Side-chain replacements in a minibinder against a Microbacterium HIRAN domain-containing protein

The target is a HIRAN domain-containing protein from Microbacterium.

Target sequence: MPIWWERVRHLLSMSALDHSALPDLRELASTRVRVKGTQYRVHDPERGLAGDRLYVLRREPGNRRDPSAIAVYAEGRSIGYVSTVRAERMAPLLDQLGGAALVNGVGADADSIRLWVDLPEEDALRGFVRSYEPV

Starting binder sequence: HHPGMSPEQYERWKRDMMRELESQLRILEEGLRHLEKEGSEEAKRVAKQVRKLMRKIRRLMRELQQ

In silico complex, binder last:
């Protein structure tokens, strides 16, 4: 499947135009962790963007392998997943936020396949959820 | 959208949102060019969805510019 088609399909299937309505978790205390499952994306010609990036965490409750799965999105594409252990703890909290949220990511330079995401600490995320009012 | 943002936090948030929306428009514009070359009935249906999404993104960008 061509990369341009994959990107279009992802944008059409997600709430991409409502990024401004997503809860923004980037100011919460966080731990930087690797995005899992990124290896099959290493030949993407648009990689190599270093520095802080706007990523989206999106719940995949229909994921048959892992009902707690949390996908990581950048530029309209899934770029990998939160680890299973962390996802199991975060999934109920993310669900209370509506299933998606903005997080800080760190892109790779041209020579690296590693991507990173700043995951909110559990206590900070619980506090955010308690004060969150979806409208 | 987020109560409690300082003016500096809000300006950063706004810049980041604009950058994301611009990236989405570029992706959709490239996709639209491919769909229009194909010209099939399915491509025409998808192109209509893409144009609708592009209009919504442009509206959101205008709102962010105050």
């Amino acid at each position: 499947m061509p990369i341009w088609w994959e990107r279009v399909r992802h944008l059409l299937s997600m709430s991409a135009l409502d990024h401004s309505a997503l809860p923004d978790l980037r100011e919460l205390a966080s731990t930087r962790v690797r995005v899992k499952g990124t290896q099959y994306r290493v030949h993407d010609p648009e990689r190599g963007l270093a520095g802080d990036r706007l990523y989206v965490l999106r719940r995949e409750p229909g994921n048959r392998r892992d009902p707690s799965a949390i996908a990581v999105y950048a530029e309209g594409r899934s770029i990998g997943y939160v680890s299973t252990v962390r996802a199991e703890r975060m999934a109920p909290l993310l669900d209370q936020l509506g299933g998606a949220a903005l997080v800080n990511g760190v892109g790779a330079d041209a020579d690296s396949i590693r991507l990173w995401v700043d995951l909110p600490e559990e206590d900070a995320l619980r506090g955010f959820v308690r004060s969150y009012e979806p409208v | 959208h987020h109560p409690g943002m300082s003016p500096e936090q809000y300006e950063r948030w706004k810049r980041d949102m604009m950058r994301e929306l611009e990236s989405q428009l570029r992706i959709l514009e490239e996709g639209l060019r491919h769909l229009e070359k194909e010209g099939s009935e399915e491509a025409k249906r998808v192109a209509k969805q893409v144009r609708k999404l592009m209009r919504k993104i442009r509206r959101l960008m205008r709102e962010l510019q105050q």

Nothing here rests on binding measurements; every structure and every effect is a computed prediction.

1. The replacement V50->L alters a valine in the binder's second helix that rests against target L12. Compared with the starting design, it produces looser predicted binding. The variant cannot be placed reliably on the target, so its contacts are unknown. Leucine is also hydrophobic but reaches farther, which suggests that space here is limited.

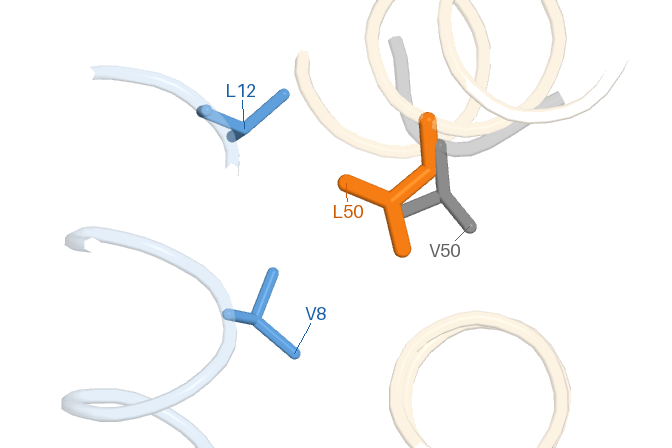
V50->L beside target V8 and L12, with the old side chain in gray, the new one in orange and target residues in blue. In every panel, a dashed line is a polar contact in that particular model; only those that persist from model to model count as bonds in the text.

2. V50->K puts a lysine at the same binder position, facing target L12. The variant shows reduced predicted binding, and its placement is uncertain. A long, charged side chain is probably a poor partner for a leucine surface. The starting design remains the best design so far.

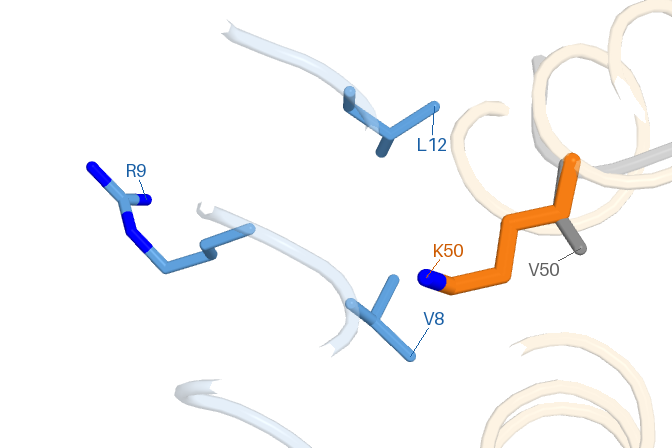
V50->K, superimposed on the earlier design's pose, with target V8, R9 and L12.

3. L28->E/L53->A/I57->V changes both binder helices. L28 touches target L11, L53 touches target L11 and L12, and I57 has no steady contact. The modelled complex binds far less tightly than the best design so far. No dependable arrangement emerges. Adding charge and removing bulk plausibly spoil the cover over the target's leucines, although the three effects cannot be separated.

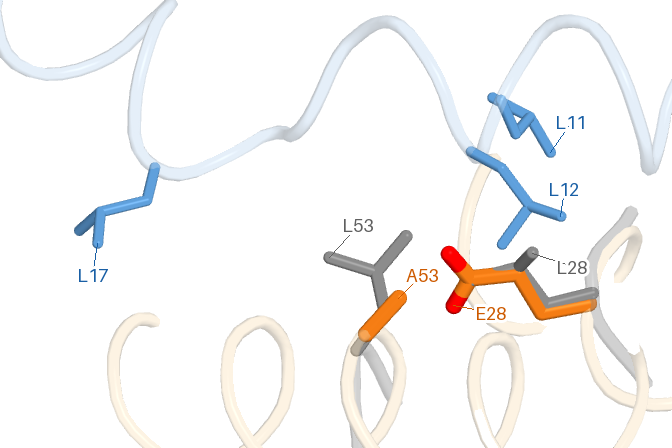
L53->A and L28->E with target L11, L12 and L17.

4. In Q24->Y/H34->T/K56->N, binder Q24 starts against target L11 and binder H34 against target W4, while K56 has no regular partner. The combination is predicted to hurt binding, and it leaves the binder's position unresolved. Tyrosine may crowd its site, or threonine may cover the tryptophan less well than a histidine ring, but neither idea is tested alone.

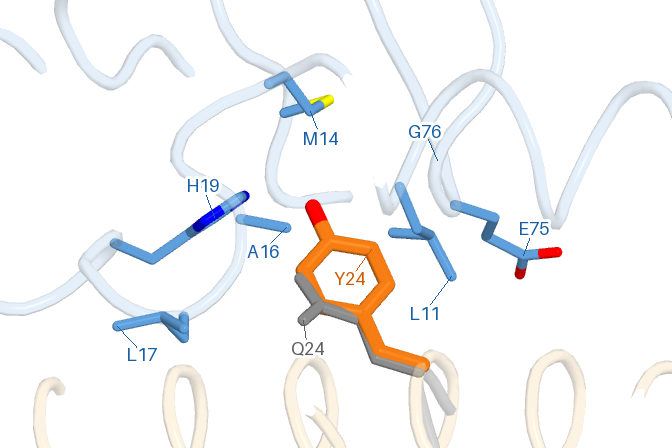
Q24->Y, superimposed on the earlier design's pose, with target residues including L11, L17 and H19.

5. I27->N replaces a first-helix isoleucine of the binder that lies against target R7 and L11. The binder is expected to lose affinity relative to the best design so far. The model settles on no clear complex. Asparagine is similar in size but polar, so the likely cost is lost hydrophobic contact and an amide left without good hydrogen-bond partners.

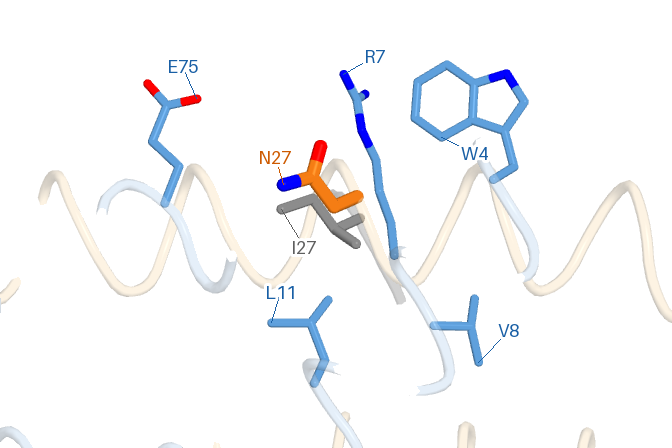
I27->N with target W4, R7, V8, L11 and E75.

6. V50->R changes the binder valine that meets target L12. This variant is a weaker predicted binder than the starting design, again without a trustworthy placement. Leucine, lysine and arginine differ in charge but are all longer than valine, so excess size is the simplest explanation that covers all three.

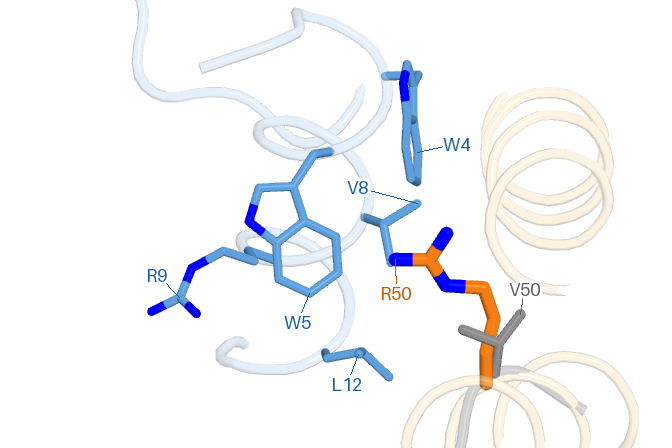
V50->R, superimposed on the earlier design's pose, with target residues including V8, R9 and L12.

7. L21->F alters a leucine in the binder's first helix that makes no steady contact with the target. Compared with the best design so far, it produces tighter predicted binding and is carried forward. The phenylalanine only grazes target D18 and S20. Its broad ring may fill space at the edge of the interface, but such light contacts do not fully explain the gain.

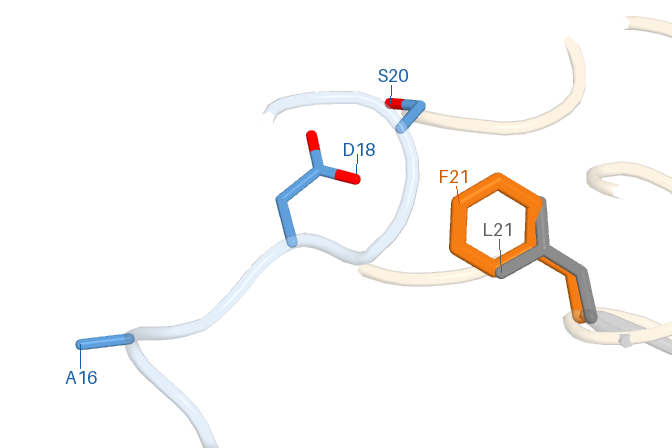
L21->F with target A16, D18 and S20.

8. L60->R replaces a second-helix leucine of the binder that lies against D18, in a target loop. The variant shows improved predicted binding and becomes the best design so far. The arginine forms a salt bridge with D18. Leucine offers a carboxylate neither a hydrogen bond nor an opposite charge, so the gain probably comes from giving the aspartate a polar partner.

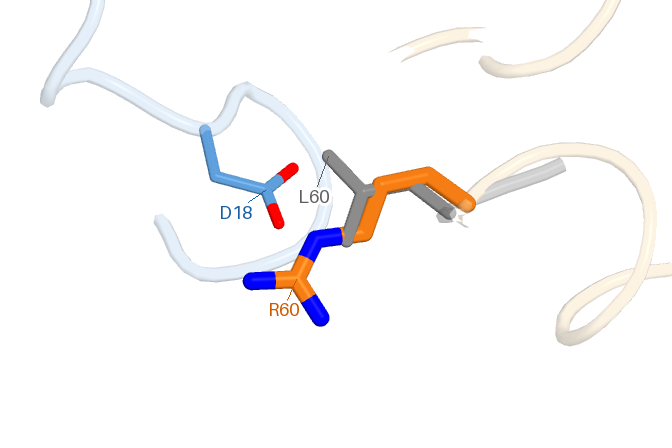
L60->R with target D18.

9. Q24->H changes a binder glutamine that now both touches target L11 and hydrogen-bonds to target H19. The modelled complex binds about as tightly as the best design so far, and Q24 stays. Histidine keeps the contact with L11 but not the hydrogen bond, which suggests that this bond contributes little.

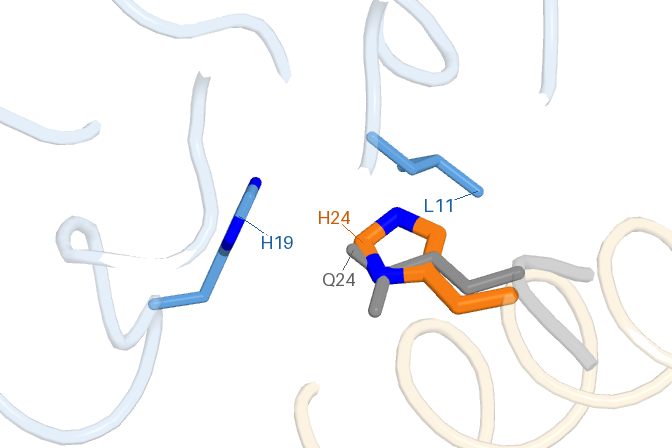
Q24->H with target L11 and H19.

10. R12->L replaces a first-helix arginine of the binder that sits near the like charge of target R26. The change is predicted to hurt binding greatly, and no reliable complex is found. Relief of repulsion alone would suggest the opposite result. In the starting design, however, R12 also forms a salt bridge with target E27, so its charge may do more good than harm.

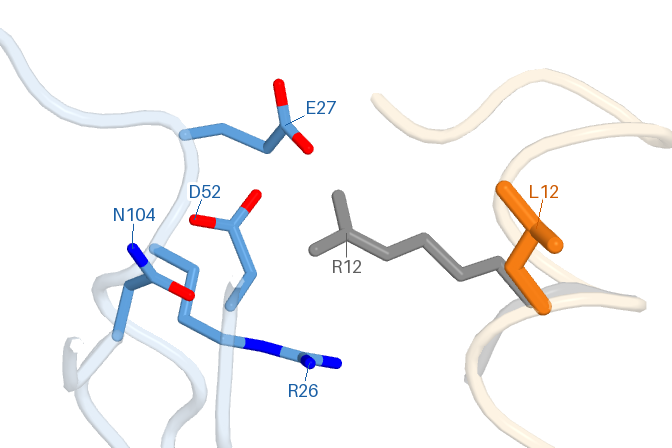
R12->L, superimposed on the earlier design's pose, with target R26, E27, D52 and N104.

11. H2->R/E20->L/E41->P changes three parts of the binder. E20, in the first helix, touches target H19 and L54, whereas H2, in the terminal loop, and E41, in the second helix, have no steady contact. The binder is expected to gain affinity, and all three replacements are carried forward. R2 hydrogen-bonds to the target backbone at S20 and L22, L20 lies against target H19, L54 and E75, and P41 has no lasting contact. Elsewhere, binder F21 comes to rest on target H19, and binder S23 hydrogen-bonds to target E75. Arginine's reach and the removal of an acid near E75 could both help, but no single replacement can be credited.

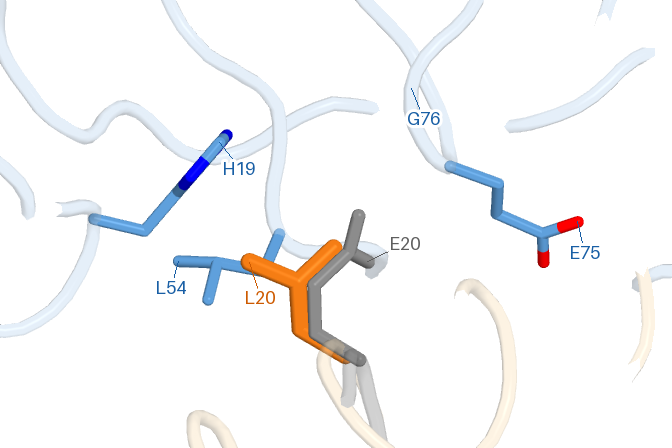
E20->L with target H19, L54, E75 and G76.

12. In W13->K/V46->M/K56->R, binder W13 starts against target S20 and D24, and binder V46 against target W5. Binder K56 hydrogen-bonds to the backbone of target S15. The variant is a much weaker predicted binder than the best design so far, and its docking is uncertain. Loss of the broad tryptophan ring is one plausible cause, though the longer side chains at 46 and 56 could also fit badly.

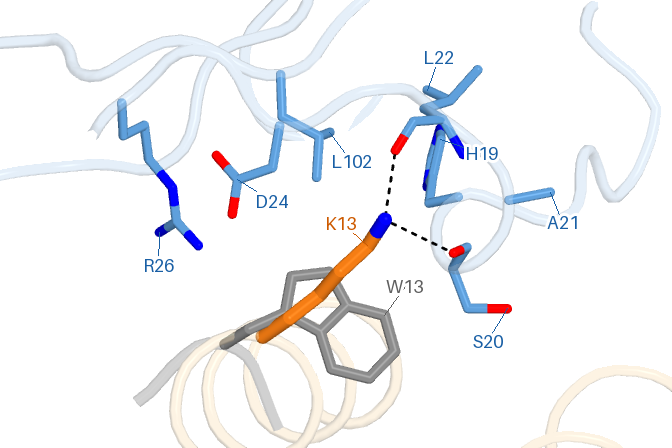
W13->K with target residues including S20, D24 and R26.

13. R60->Q replaces the binder arginine that lies against target D18 and forms a salt bridge with it. It produces roughly equivalent predicted binding, and R60 is retained. The glutamine hydrogen-bonds to D18. Taken with the result of design 8, this suggests that the aspartate needs a hydrogen-bond donor more than a full positive charge.

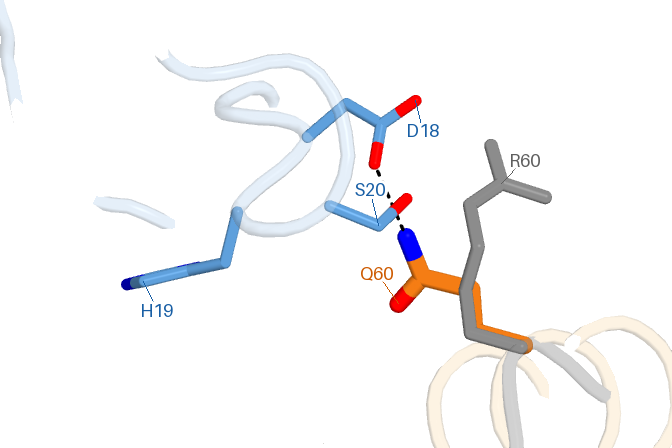
R60->Q with target D18, H19 and S20.

14. W13->T/F21->V/H34->W changes three ring-bearing residues of the binder. W13 touches target S20 and D24, F21 touches target H19, and H34 touches target W4. The variant shows greatly reduced predicted binding, with no well-defined pose. Two large rings give way to small branched groups while a third grows, so gaps and crowding are both possible. W13 is also lost in design 12, but never on its own.

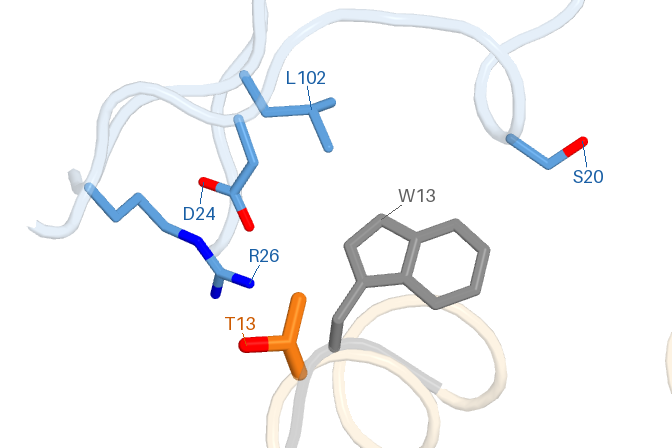
W13->T, superimposed on the earlier design's pose, with target S20, D24, R26 and L102.

15. M17->S/V46->D/L53->V alters three hydrophobic binder residues. M17 meets target H19 and S20, V46 meets target W5, and L53 meets target L11, L12 and S15. The modelled complex binds far less tightly than the best design so far. Its geometry cannot be trusted. Shortening two side chains and placing a charge beside a tryptophan probably erodes nonpolar contact, with each replacement's share unknown.

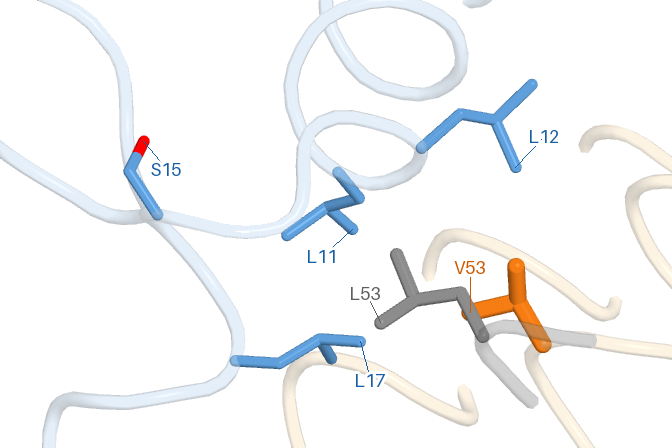
L53->V with target L11, L12, S15 and L17.

16. F21->K replaces the binder phenylalanine that rests on target H19. The change is predicted to hurt binding severely. The lysine loses that contact and only brushes target D18, without forming a salt bridge. A flexible, charged chain seems unable to stand in for a flat ring, even with an acid nearby.

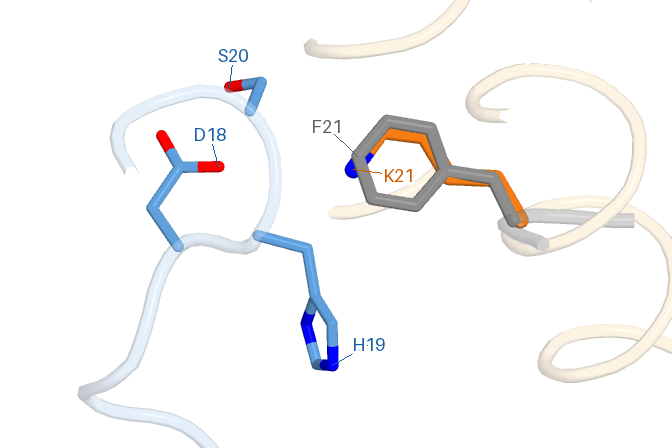
F21->K with target D18, H19 and S20.

17. F21->L returns the same binder position, which faces target H19, to its starting residue. The binder is expected to lose affinity, so F21 stays. The leucine makes no steady target contact. This agrees with design 7 and suggests that hydrophobicity is not enough: the ring's size or shape matters too.

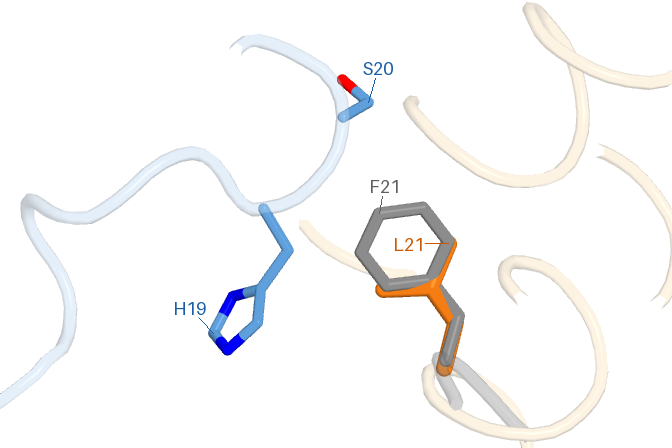
F21->L with target H19 and S20.

18. L35->T alters a first-helix leucine of the binder that touches target W4. The variant is a weaker predicted binder than the best design so far. Threonine still touches W4, but binder F21 loses its contact with target H19. The smaller, more polar side chain may cover the tryptophan less well and let the helix shift, which would explain a loss so far from the replacement.

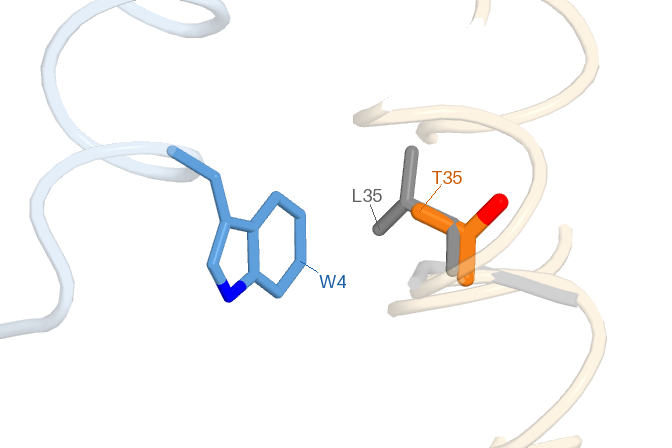
L35->T with target W4.

19. D16->P replaces a first-helix aspartate of the binder that forms a salt bridge with target R26. Compared with the best design so far, it produces much looser predicted binding. Proline makes only glancing contact with target R26 and L54. Binder M17 gains contact with target L54, and binder R19 a hydrogen bond to the backbone of target D52. Meanwhile binder R2 loses its bond to the backbone of target L22, and binder F21 leaves target H19. Proline removes the charge and tends to distort a helix, and either could account for the loss.

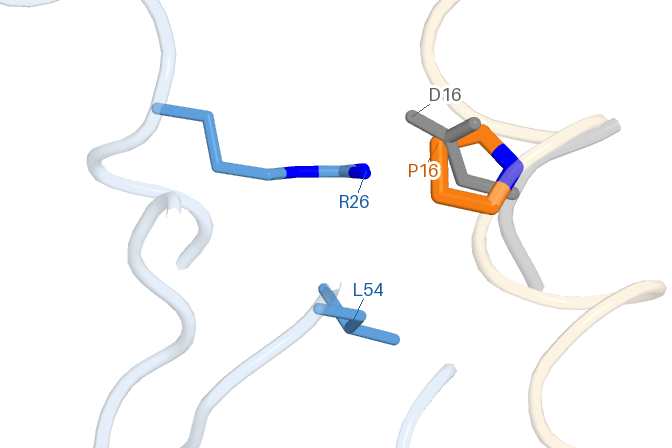
D16->P with target R26 and L54.

The best design overall is design 11, which carries H2->R/E20->L/L21->F/E41->P/L60->R. Its interface is modelled with confidence, and it is predicted to bind far better than the starting design.

Final binder sequence: HRPGMSPEQYERWKRDMMRLFESQLRILEEGLRHLEKEGSPEAKRVAKQVRKLMRKIRRRMRELQQ

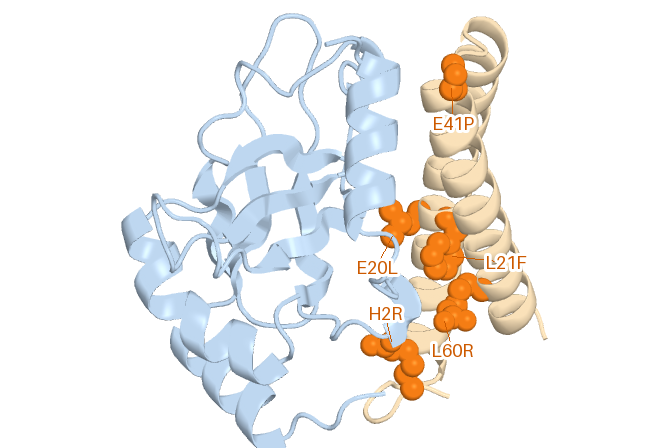
The whole final complex, with the target in pale blue, the binder in pale orange and the side chains that differ from the start as orange spheres.

The predictions favor a binder that covers the target's helical patch of W4, W5, L11 and L12 with closely fitted, mostly hydrophobic side chains. Single replacements support binder I27, L35 and a compact V50. The evidence for binder L28, H34, V46 and L53 comes only from combined changes. Binder position 24 accepts either glutamine or histidine.

Around target H19 and S20, the predictions favor an aromatic ring at binder position 21. Binder W13, M17, L20 and R2 also make contacts in this region, although their separate contributions are untested. The target's charged loop residues appear to want polar partners: arginine or glutamine at binder position 60 for D18, aspartate at 16 for R26, and arginine at 12 for E27.

The changes to avoid, on these predictions, are longer side chains at binder position 50, polar replacements at 27 and 35, loss of the ring at 21, proline at 16, and leucine at 12 or 60.